# Mutating a nanobody against ribosomal protein eL30

The target is large ribosomal subunit protein eL30 from unclassified Candidatus Altiarchaeales, or possibly one domain of it.

Target sequence: MKELKQKLGTAVKTGKLAIGSKNVIKLLLNGTSKMIILSVNCPKDLKEKIVYYCRLAEVPCHTAKSSGMEIGAACGKPFNISALAVIQEGDSTILDLAR

Starting nanobody, numbered sequentially: QVQLVESGGGLVQAGGSLRLSCAASGFTISNYSAGWYRQAPGKEREFVAAINPSGSSTYYADSVKGRFTISRDNAKNTVYLQMNSLKPEDTAVYYCAVYEIKDDYDYYTGEYWGQGTQVTVSS

Backbone model:
Amino acid sequence: MKELKQKLGTAVKTGKLAIGSKNVIKLLLNGTSKMIILSVNCPKDLKEKIVYYCRLAEVPCHTAKSSGMEIGAACGKPFNISALAVIQEGDSTILDLAR
Amino acid sequence: QVQLVESGGGLVQAGGSLRLSCAASGFTISNYSAGWYRQAPGKEREFVAAINPSGSSTYYADSVKGRFTISRDNAKNTVYLQMNSLKPEDTAVYYCAVYEIKDDYDYYTGEYWGQGTQVTVSS
């Protein structure tokens, strides 16, 4: 949990993230990303949809143990984040979550 | 014209309390998530607290949990940060920011920031 916060903070600062499920789905359909991260409380229907698109796009998908509010705060946002895409990891080790 | 203005900062002794206000003008914040952030000299801006549009859900950084309370009064178009048990480490410029949420999937379109208010905690 603290590791995810640190990895996200570094990725936001030195890399490139797309925040929000709408942007994640757009990237899975029409763009490239290195990894998708879902919150533990991502709504079930949304999670199933994103996992399906990740499989089709061959993009790793990691479900965090952190809530969407914890992920939001880690990204410097005052709102819930159910899904985000890592476009560039920067100096972070966030891609290590893609086992 | 659209503006967020923070107020309520100042000099306070360790262990003391301050209440910050973030008043919006030119737009209505009732549909916005709001947050407080702070930046100490020579450090990067860090997250402090968040509150959803209705005020029903809040979240805090570990460093302030149990000492700070974020709240809002949508009728007054204002967000608050009650800071108790202040420590010298809380010394920073405090910023308010609001984000308009467009749907249930954490999509946002509007982003406004205040100019900041200085909080100095002496030992």
């Amino acid at each position: 949990m603290k590791e995810l916060k640190q990895k996200l903070g570094t990725a936001v600062k030195t890399g490139k993230l797309a925040i929000g499920s709408k942007n994640v789905i757009k990237l899975l359909l029409n763009g490239t990303s290195k990894m998708i991260i879902l919150s533990v409380n991502c709504p079930k229907d949304l999670k199933e949809k994103i996992v399906y698109y990740c499989r089709l796009a061959e993009v790793p998908c990691h479900t965090a143990k952190s809530s969407g509010m914890e992920i939001g705060a880690a990204c410097g946002k005052p709102f819930n984040i159910s899904a985000l895409a890592v476009i560039q990891e920067g100096d972070s080790t966030i891609l290590d979550l893609a086992r | 014209q659209v503006q967020l203005v923070e107020s309520g900062g100042g000099l306070v002794q360790a262990g003391g309390s301050l209440r910050l206000s973030c008043a919006a003008s030119g737009f209505t914040i009732s549909n916005y998530s709001a947050g407080w952030y702070r930046q100490a000299p020579g450090k990067e801006r860090e997250f402090v607290a968040a509150i959803n549009p209705s005020g029903s859900s809040t979240y805090y950084a570990d460093s302030v949990k149990g000492r700070f309370t974020i709240s809002r009064d949508n009728a007054k178009n204002t967000v608050y940060l009650q800071m108790n048990s202040l420590k010298p480490e809380d010394t920073a410029v405090y910023y308010c920011a609001v984000y308009e949420i467009k749907d249930d999937y954490d999509y946002y379109t509007g982003e406004y920031w205040g100019q900041g208010t200085q909080v100095t905690v002496s030992s």

None of these binders has been made or tested, and all structures and binding effects are predictions.

## 1. Position 106

In this binder, arginine in place of Asp106 is predicted to boost binding. The CDR3 aspartate lies against target Gly20, Phe79 and Ile81 and hydrogen-bonds to the backbone of Ser21 and Ser82. Arginine instead makes backbone-to-backbone bonds with target Ser21 and Lys22. Binder Tyr105 also gains target Phe79, and binder Tyr108 gains Ile19 and Lys77, so the benefit may come from the loop resettling. This variant becomes the reference.

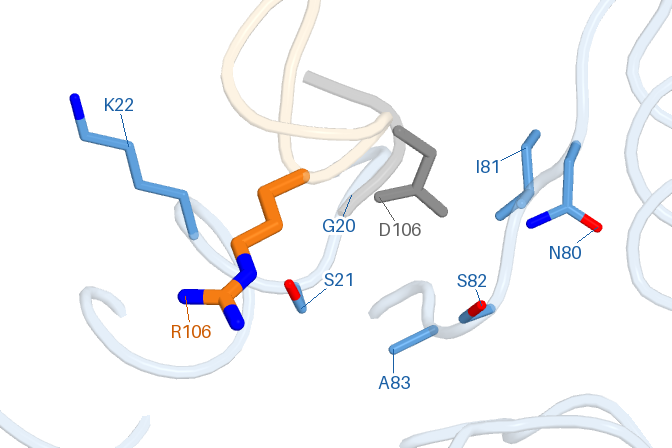
Arginine in place of Asp106 near target Ser21, Lys22 and Ser82, with the old side chain gray, the new one orange and target residues blue. Throughout, dashed lines are the polar contacts of just the one model drawn; the text goes by what most predictions agree on, which may be fewer bonds.

## 2. Position 101

Once methionine stands in place of Ile101, the binder is expected to hold the target about as before. Both hydrophobic side chains reach from CDR3 to target Phe79. The new contacts of binder Tyr105 with Phe79 and Tyr108 with Lys77 disappear at little apparent cost. The reference stays.

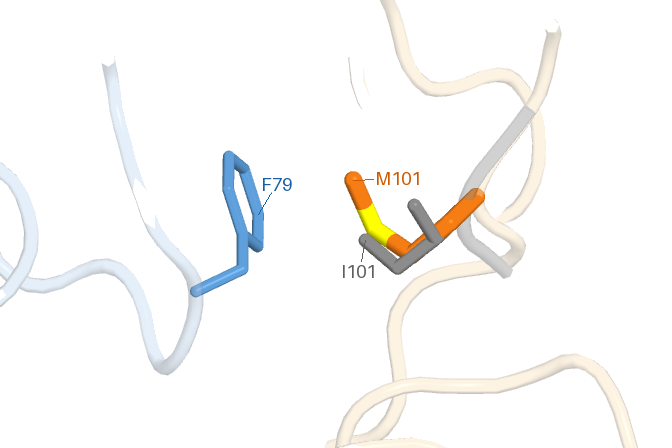
Methionine in place of Ile101, beside target Phe79.

## 3. Positions 51, 59 and 99

Were the binder to take phenylalanine in place of Ile51, asparagine in place of Tyr59 and isoleucine in place of Tyr99, the predicted result would be a large loss of binding. In the reference, CDR2's Ile51 only grazes target Pro78, while Tyr59 covers helical Met69, Glu70 and Ala73. CDR3's Tyr99 rests on target Lys77, Pro78 and Phe79 and hydrogen-bonds to Lys77. The variant has no reliable placement on the target, and the mutations' effects cannot be separated. It is dropped.

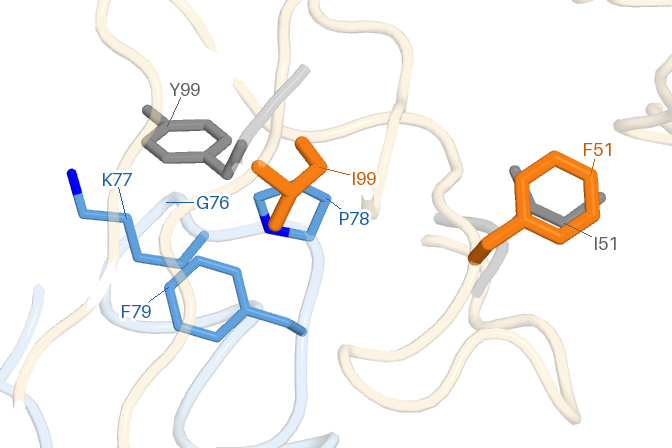
Isoleucine in place of Tyr99 and phenylalanine in place of Ile51, laid onto the reference pose near target Lys77, Pro78 and Phe79.

## 4. Position 35

As a result of leucine in place of Gly35, much of the predicted affinity is lost. The CDR1 glycine just brushes target Pro78, and with leucine no dependable complex emerges. There is probably no room here for a bulky side chain. Glycine stays.

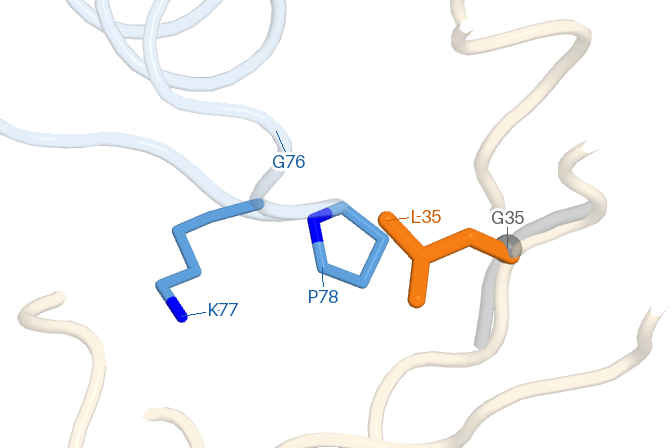
Leucine in place of Gly35, laid onto the reference pose beside target Gly76, Lys77 and Pro78.

## 5. Positions 50, 99 and 101

In this binder, methionine in place of Ala50, aspartate in place of Tyr99 and tyrosine in place of Ile101 sharply reduce modelled binding. The original residues all meet target Pro78 or Phe79, with Ala50 reaching the proline from CDR2. The variant's position is uncertain. Crowding or a charge against these nonpolar rings could be responsible, but neither is isolated. The reference stands.

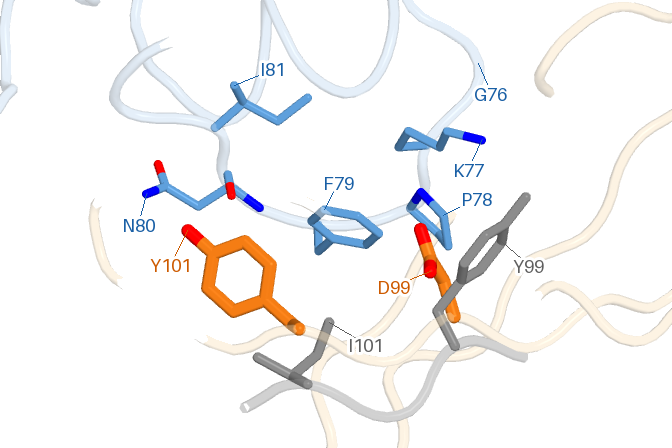
Aspartate in place of Tyr99 and tyrosine in place of Ile101, laid onto the reference pose near target Pro78 and Phe79.

## 6. Positions 59, 106 and 108

With glycine in place of Tyr59, threonine in place of Arg106 and arginine in place of Tyr108, the binder is predicted to bind far more loosely. No trustworthy pose remains. Glycine removes the side chain covering the target helix, and Arg108 puts a positive charge where tyrosine meets target Ile19, Lys77 and Phe79. Either could hurt, as could the change at 106. None is kept.

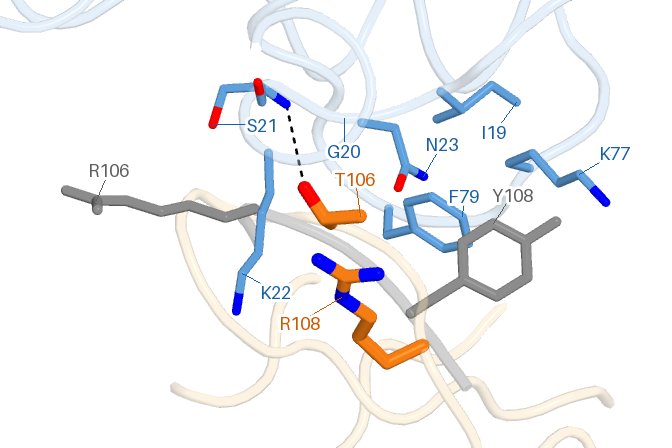
Threonine in place of Arg106 and arginine in place of Tyr108, near target Ile19, Ser21, Lys22, Lys77 and Phe79.

## 7. Position 105

Were the binder to carry leucine in place of Tyr105, a large loss of binding would be expected. The CDR3 tyrosine sits against target Phe79 and Asn80, whereas the leucine variant cannot be placed with confidence. Hydrophobicity alone seems insufficient, and the ring's breadth or its hydroxyl may matter. Tyrosine stays.

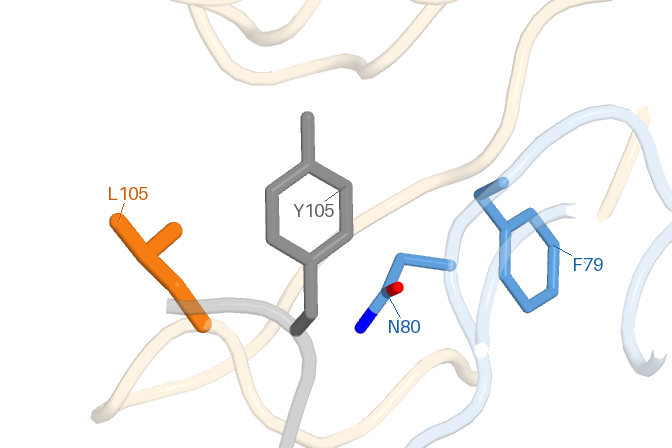
Leucine in place of Tyr105, beside target Phe79 and Asn80.

## 8. Positions 59, 106 and 107

As a result of valine in place of Tyr59, aspartate in place of Arg106 and aspartate in place of Tyr107, predicted affinity is gained. Valine still covers target Met69, Glu70 and Ala73, and binder Asn52 now reaches Met69. The restored Asp106 nestles against target Gly20, Ile81 and Ser82, bonding to the Ser82 backbone. Asp107 forms a salt bridge with target Lys22, which tyrosine simply leans on.

Binder Tyr105 trades target Phe79 for Leu46, while binder Glu44 and Tyr99 lose contact with target Lys13 and Lys77, respectively. The salt bridge may help, but the gain belongs to the combination, which becomes the reference.

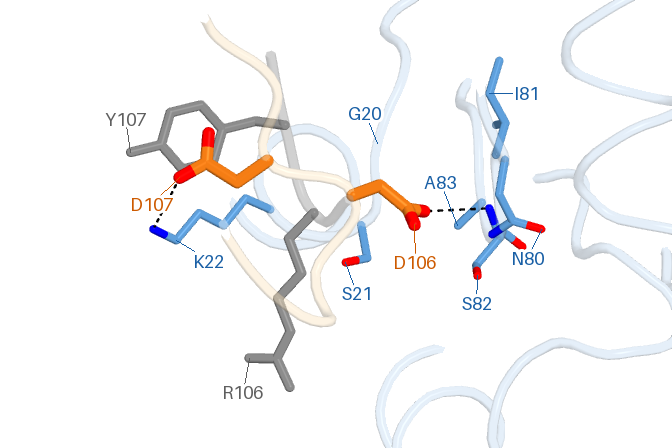
Aspartates in place of Arg106 and Tyr107, near target Gly20, Lys22, Ile81 and Ser82.

## 9. Position 108

In this binder, leucine in place of Tyr108 greatly reduces predicted binding. Tyrosine touches target Phe79, but leucine finds no lasting contact. Binder Asp106 also loses its close fit against target Ile81 and Ser82, suggesting that the branched side chain unsettles CDR3. The mutation is discarded.

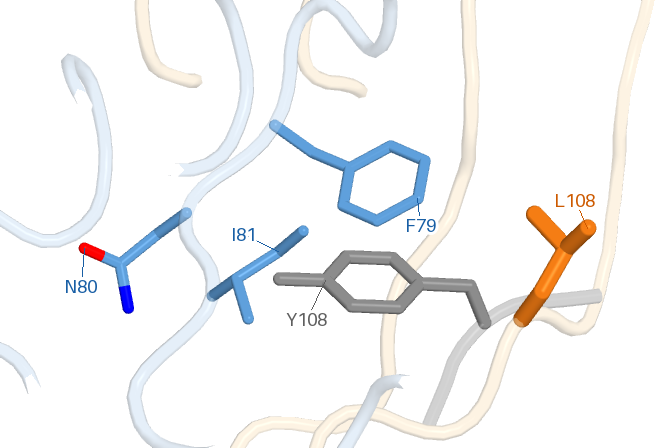
Leucine in place of Tyr108, near target Phe79, Asn80 and Ile81.

## 10. Position 110

Once lysine is in place of Gly110, the binder is modelled to bind much as before. Neither residue at this CDR3 position consistently touches the target, so the added charge presumably has no partner there. The reference is unchanged.

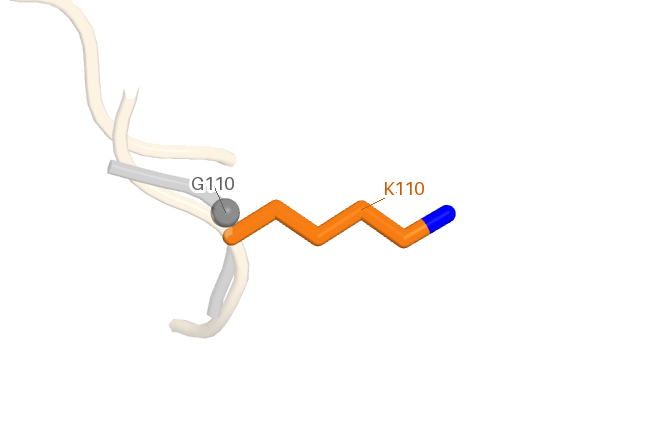
Lysine in place of Gly110, with no target residue close enough to draw.

## 11. Positions 33, 34 and 108

Were the binder to take valine in place of Ser33, leucine in place of Ala34 and valine in place of Tyr108, the computed result would be far weaker binding. Ser33 in CDR1 and Tyr108 both contact target Phe79, while Ala34 skims Pro78. The variant yields no credible complex. Branched side chains may fit poorly around this loop, though no single mutation can be blamed. All are dropped.

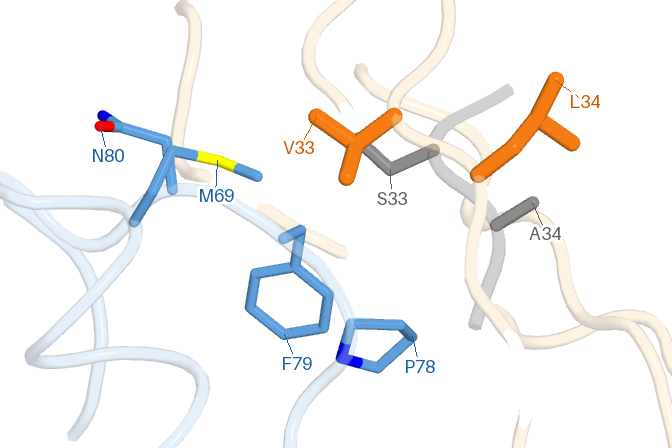
Valine in place of Ser33 and leucine in place of Ala34, near target Pro78 and Phe79.

## 12. Position 108

As a result of alanine in place of Tyr108, predicted affinity rises. Alanine keeps the contact with target Phe79, so an aromatic ring is unnecessary here. Its methyl group may sit comfortably where leucine cannot, although the contacts do not explain its advantage over tyrosine. This variant is the new reference.

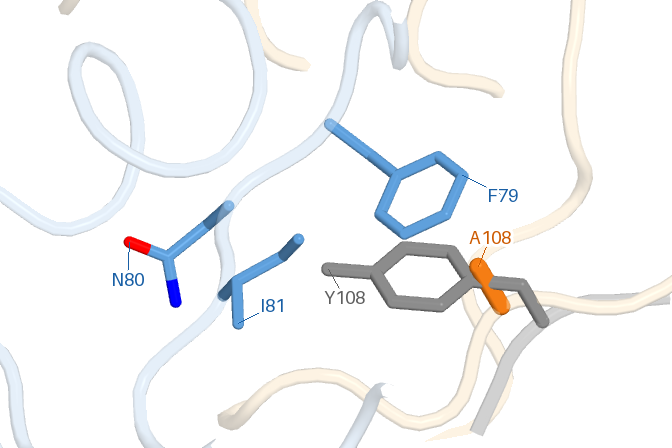
Alanine in place of Tyr108, near target Phe79, Asn80 and Ile81.

## 13. Position 109

In this binder, serine in place of Thr109 does not appreciably alter predicted binding. Neither side chain at this CDR3 position keeps contact with the target, and the mutation removes only a methyl group. Threonine stays.

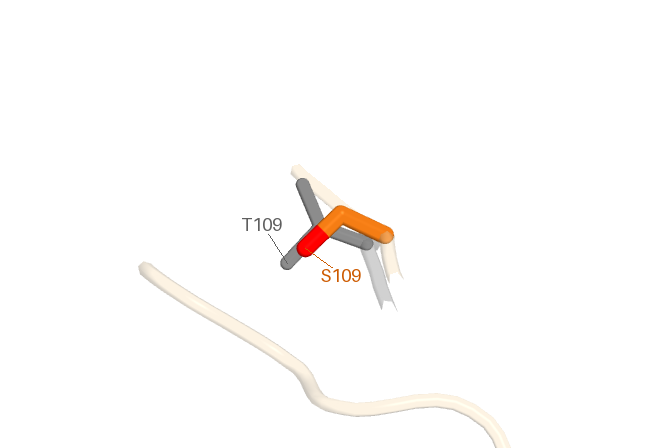
Serine in place of Thr109, with no target residue close enough to draw.

## 14. Positions 50, 51 and 99

With valine in place of Ala50, leucine in place of Ile51 and phenylalanine in place of Tyr99, the binder is expected to bind far more loosely. Ala50 and Tyr99 meet target Pro78, Tyr99 also meets Phe79, and Ile51 lightly touches Met69 and Pro78. Although the mutations are conservative, the binder's placement becomes unreliable. Extra bulk at 50 or the missing hydroxyl at 99 might matter, but neither is tried alone. The reference holds.

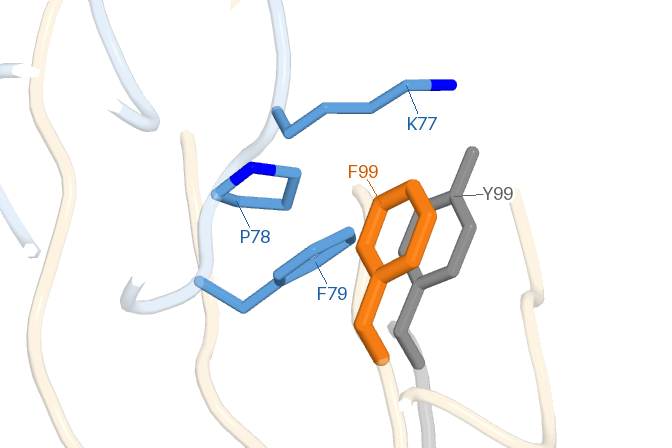
Phenylalanine in place of Tyr99, beside target Lys77, Pro78 and Phe79.

## 15. Positions 50, 59 and 107

Were the binder to carry valine in place of Ala50, glutamine in place of Val59 and glutamate in place of Asp107, it would be predicted to lose much of its binding. The binder shifts, with Val50 meeting target Met69 instead of Pro78. Gln59 gives up valine's seat on the helix and only grazes target Asn41, Ser67 and Met69. Glu107 keeps the charge but loses the salt bridge to target Lys22.

Binder Ser33 loses its backbone bond to target Pro78 and its contact with Phe79. Framework Tyr37 moves its hydrogen bond from target Gly76 to Pro78, and binder Glu46 pairs with target Lys5, apparently without compensating. The variant is set aside.

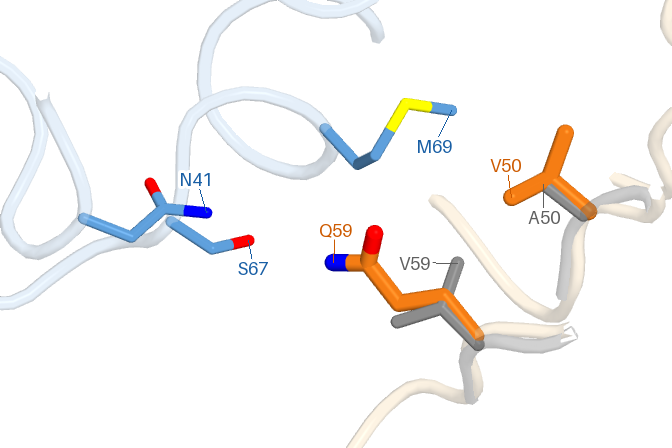
Glutamine in place of Val59 and valine in place of Ala50 near target Asn41, Ser67 and Met69, with the old binder laid onto the new pose.

## 16. Positions 33, 59 and 99

As a result of alanine in place of Ser33, tyrosine in place of Val59 and tryptophan in place of Tyr99, modelled affinity falls steeply. Alanine touches target Pro78 but lacks serine's hydrogen bond to its backbone and the contact with Phe79. Tyr59 retains target Glu70 and Ala73, but both it and binder Asn52 lose Met69. Trp99 adds target Lys77 to Pro78 and Phe79. The lost bond and uncovered methionine plausibly outweigh that addition. The reference stays.

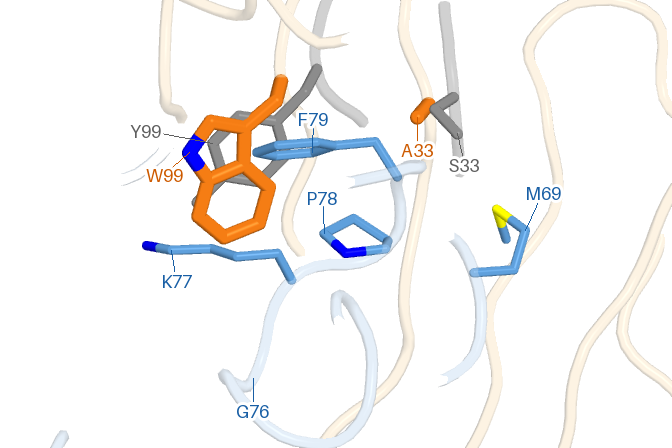
Tryptophan in place of Tyr99 and alanine in place of Ser33, near target Lys77, Pro78 and Phe79.

## 17. Position 110

In this binder, which now carries Ala108, lysine in place of Gly110 again leaves predicted binding about the same. Neither residue settles against the target, and glycine stays in the reference.

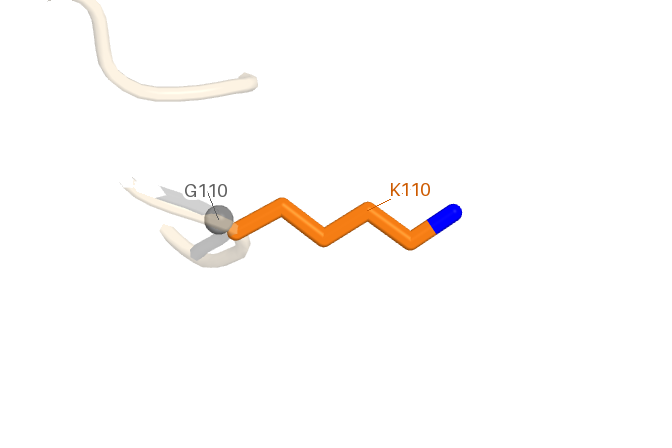
Lysine in place of Gly110, with no target residue near enough to show.

## 18. Positions 101, 107 and 110

Once the binder has methionine in place of Ile101, tryptophan in place of Asp107 and lysine in place of Gly110, it is predicted to bind more tightly. Met101 keeps the contact with target Phe79, Lys110 has no steady target partner, and binder Tyr37 gains target Pro78. Trp107 gives up the salt bridge but still lies against target Lys22, whose long aliphatic stem can suit a broad ring. Since Met101 and Lys110 each change little alone, tryptophan is the likeliest contributor, though it is never isolated. All three are carried forward.

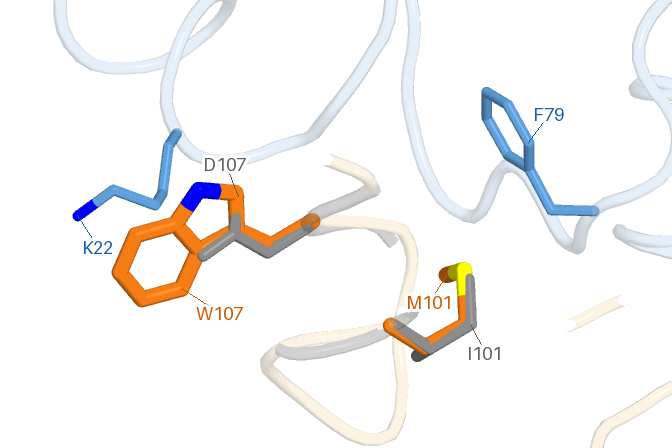
Tryptophan in place of Asp107 and methionine in place of Ile101, beside target Lys22 and Phe79.

## What the predictions favor

Variant 18 is the best overall, with a confidently modelled interface and far better predicted binding than the start. It differs from the starting binder by Val59, Met101, Trp107, Ala108 and Lys110.

Final sequence: QVQLVESGGGLVQAGGSLRLSCAASGFTISNYSAGWYRQAPGKEREFVAAINPSGSSTVYADSVKGRFTISRDNAKNTVYLQMNSLKPEDTAVYYCAVYEMKDDYDWATKEYWGQGTQVTVSS

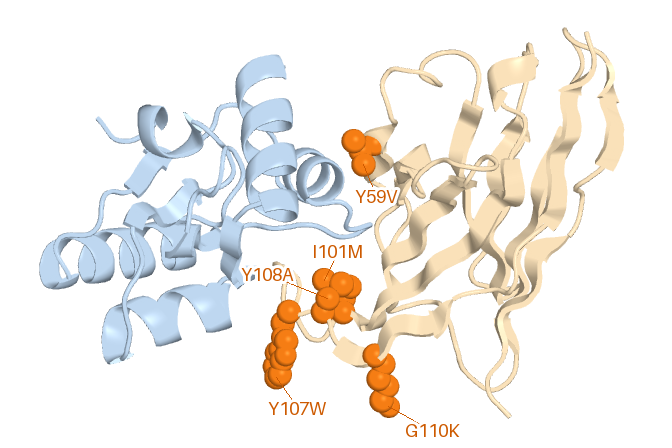
The final complex, with the target pale blue, the binder pale orange and side chains that differ from the start as orange spheres.

The predictions favor a close fit around the target's Gly76 to Phe79 loop. Binder Ser33 and Tyr37 supply hydroxyls that bond to its backbone. Small residues at 35 and 50 appear to leave room for Pro78, while Tyr99, methionine or isoleucine at 101, and alanine at 108 surround Phe79.

On the target helix, the favored design covers Met69, Glu70 and Ala73 with compact, nonpolar Val59, supported by binder Asn52 and Phe47. Framework Asp62 adds a salt bridge to target Lys5.

In CDR3, the predictions favor keeping Tyr105, which ends up against target Pro43 and Leu46. Asp106 hydrogen-bonds to the target backbone at Ser21, Ser82 and Ala83, though arginine is preferred there in the starting context. Position 107 can meet target Lys22 with an aromatic ring or an aspartate, with tryptophan in the best combination. Positions 109 and 110 tolerate the mutations tried.

The clearest things to avoid are leucines at binder positions 35, 105 and 108, each predicted to be very costly alone. Every variant that changes Ser33, Ala50, Ile51 or Tyr99 also fares far worse, but always alongside other mutations, so the case for preserving each is less certain.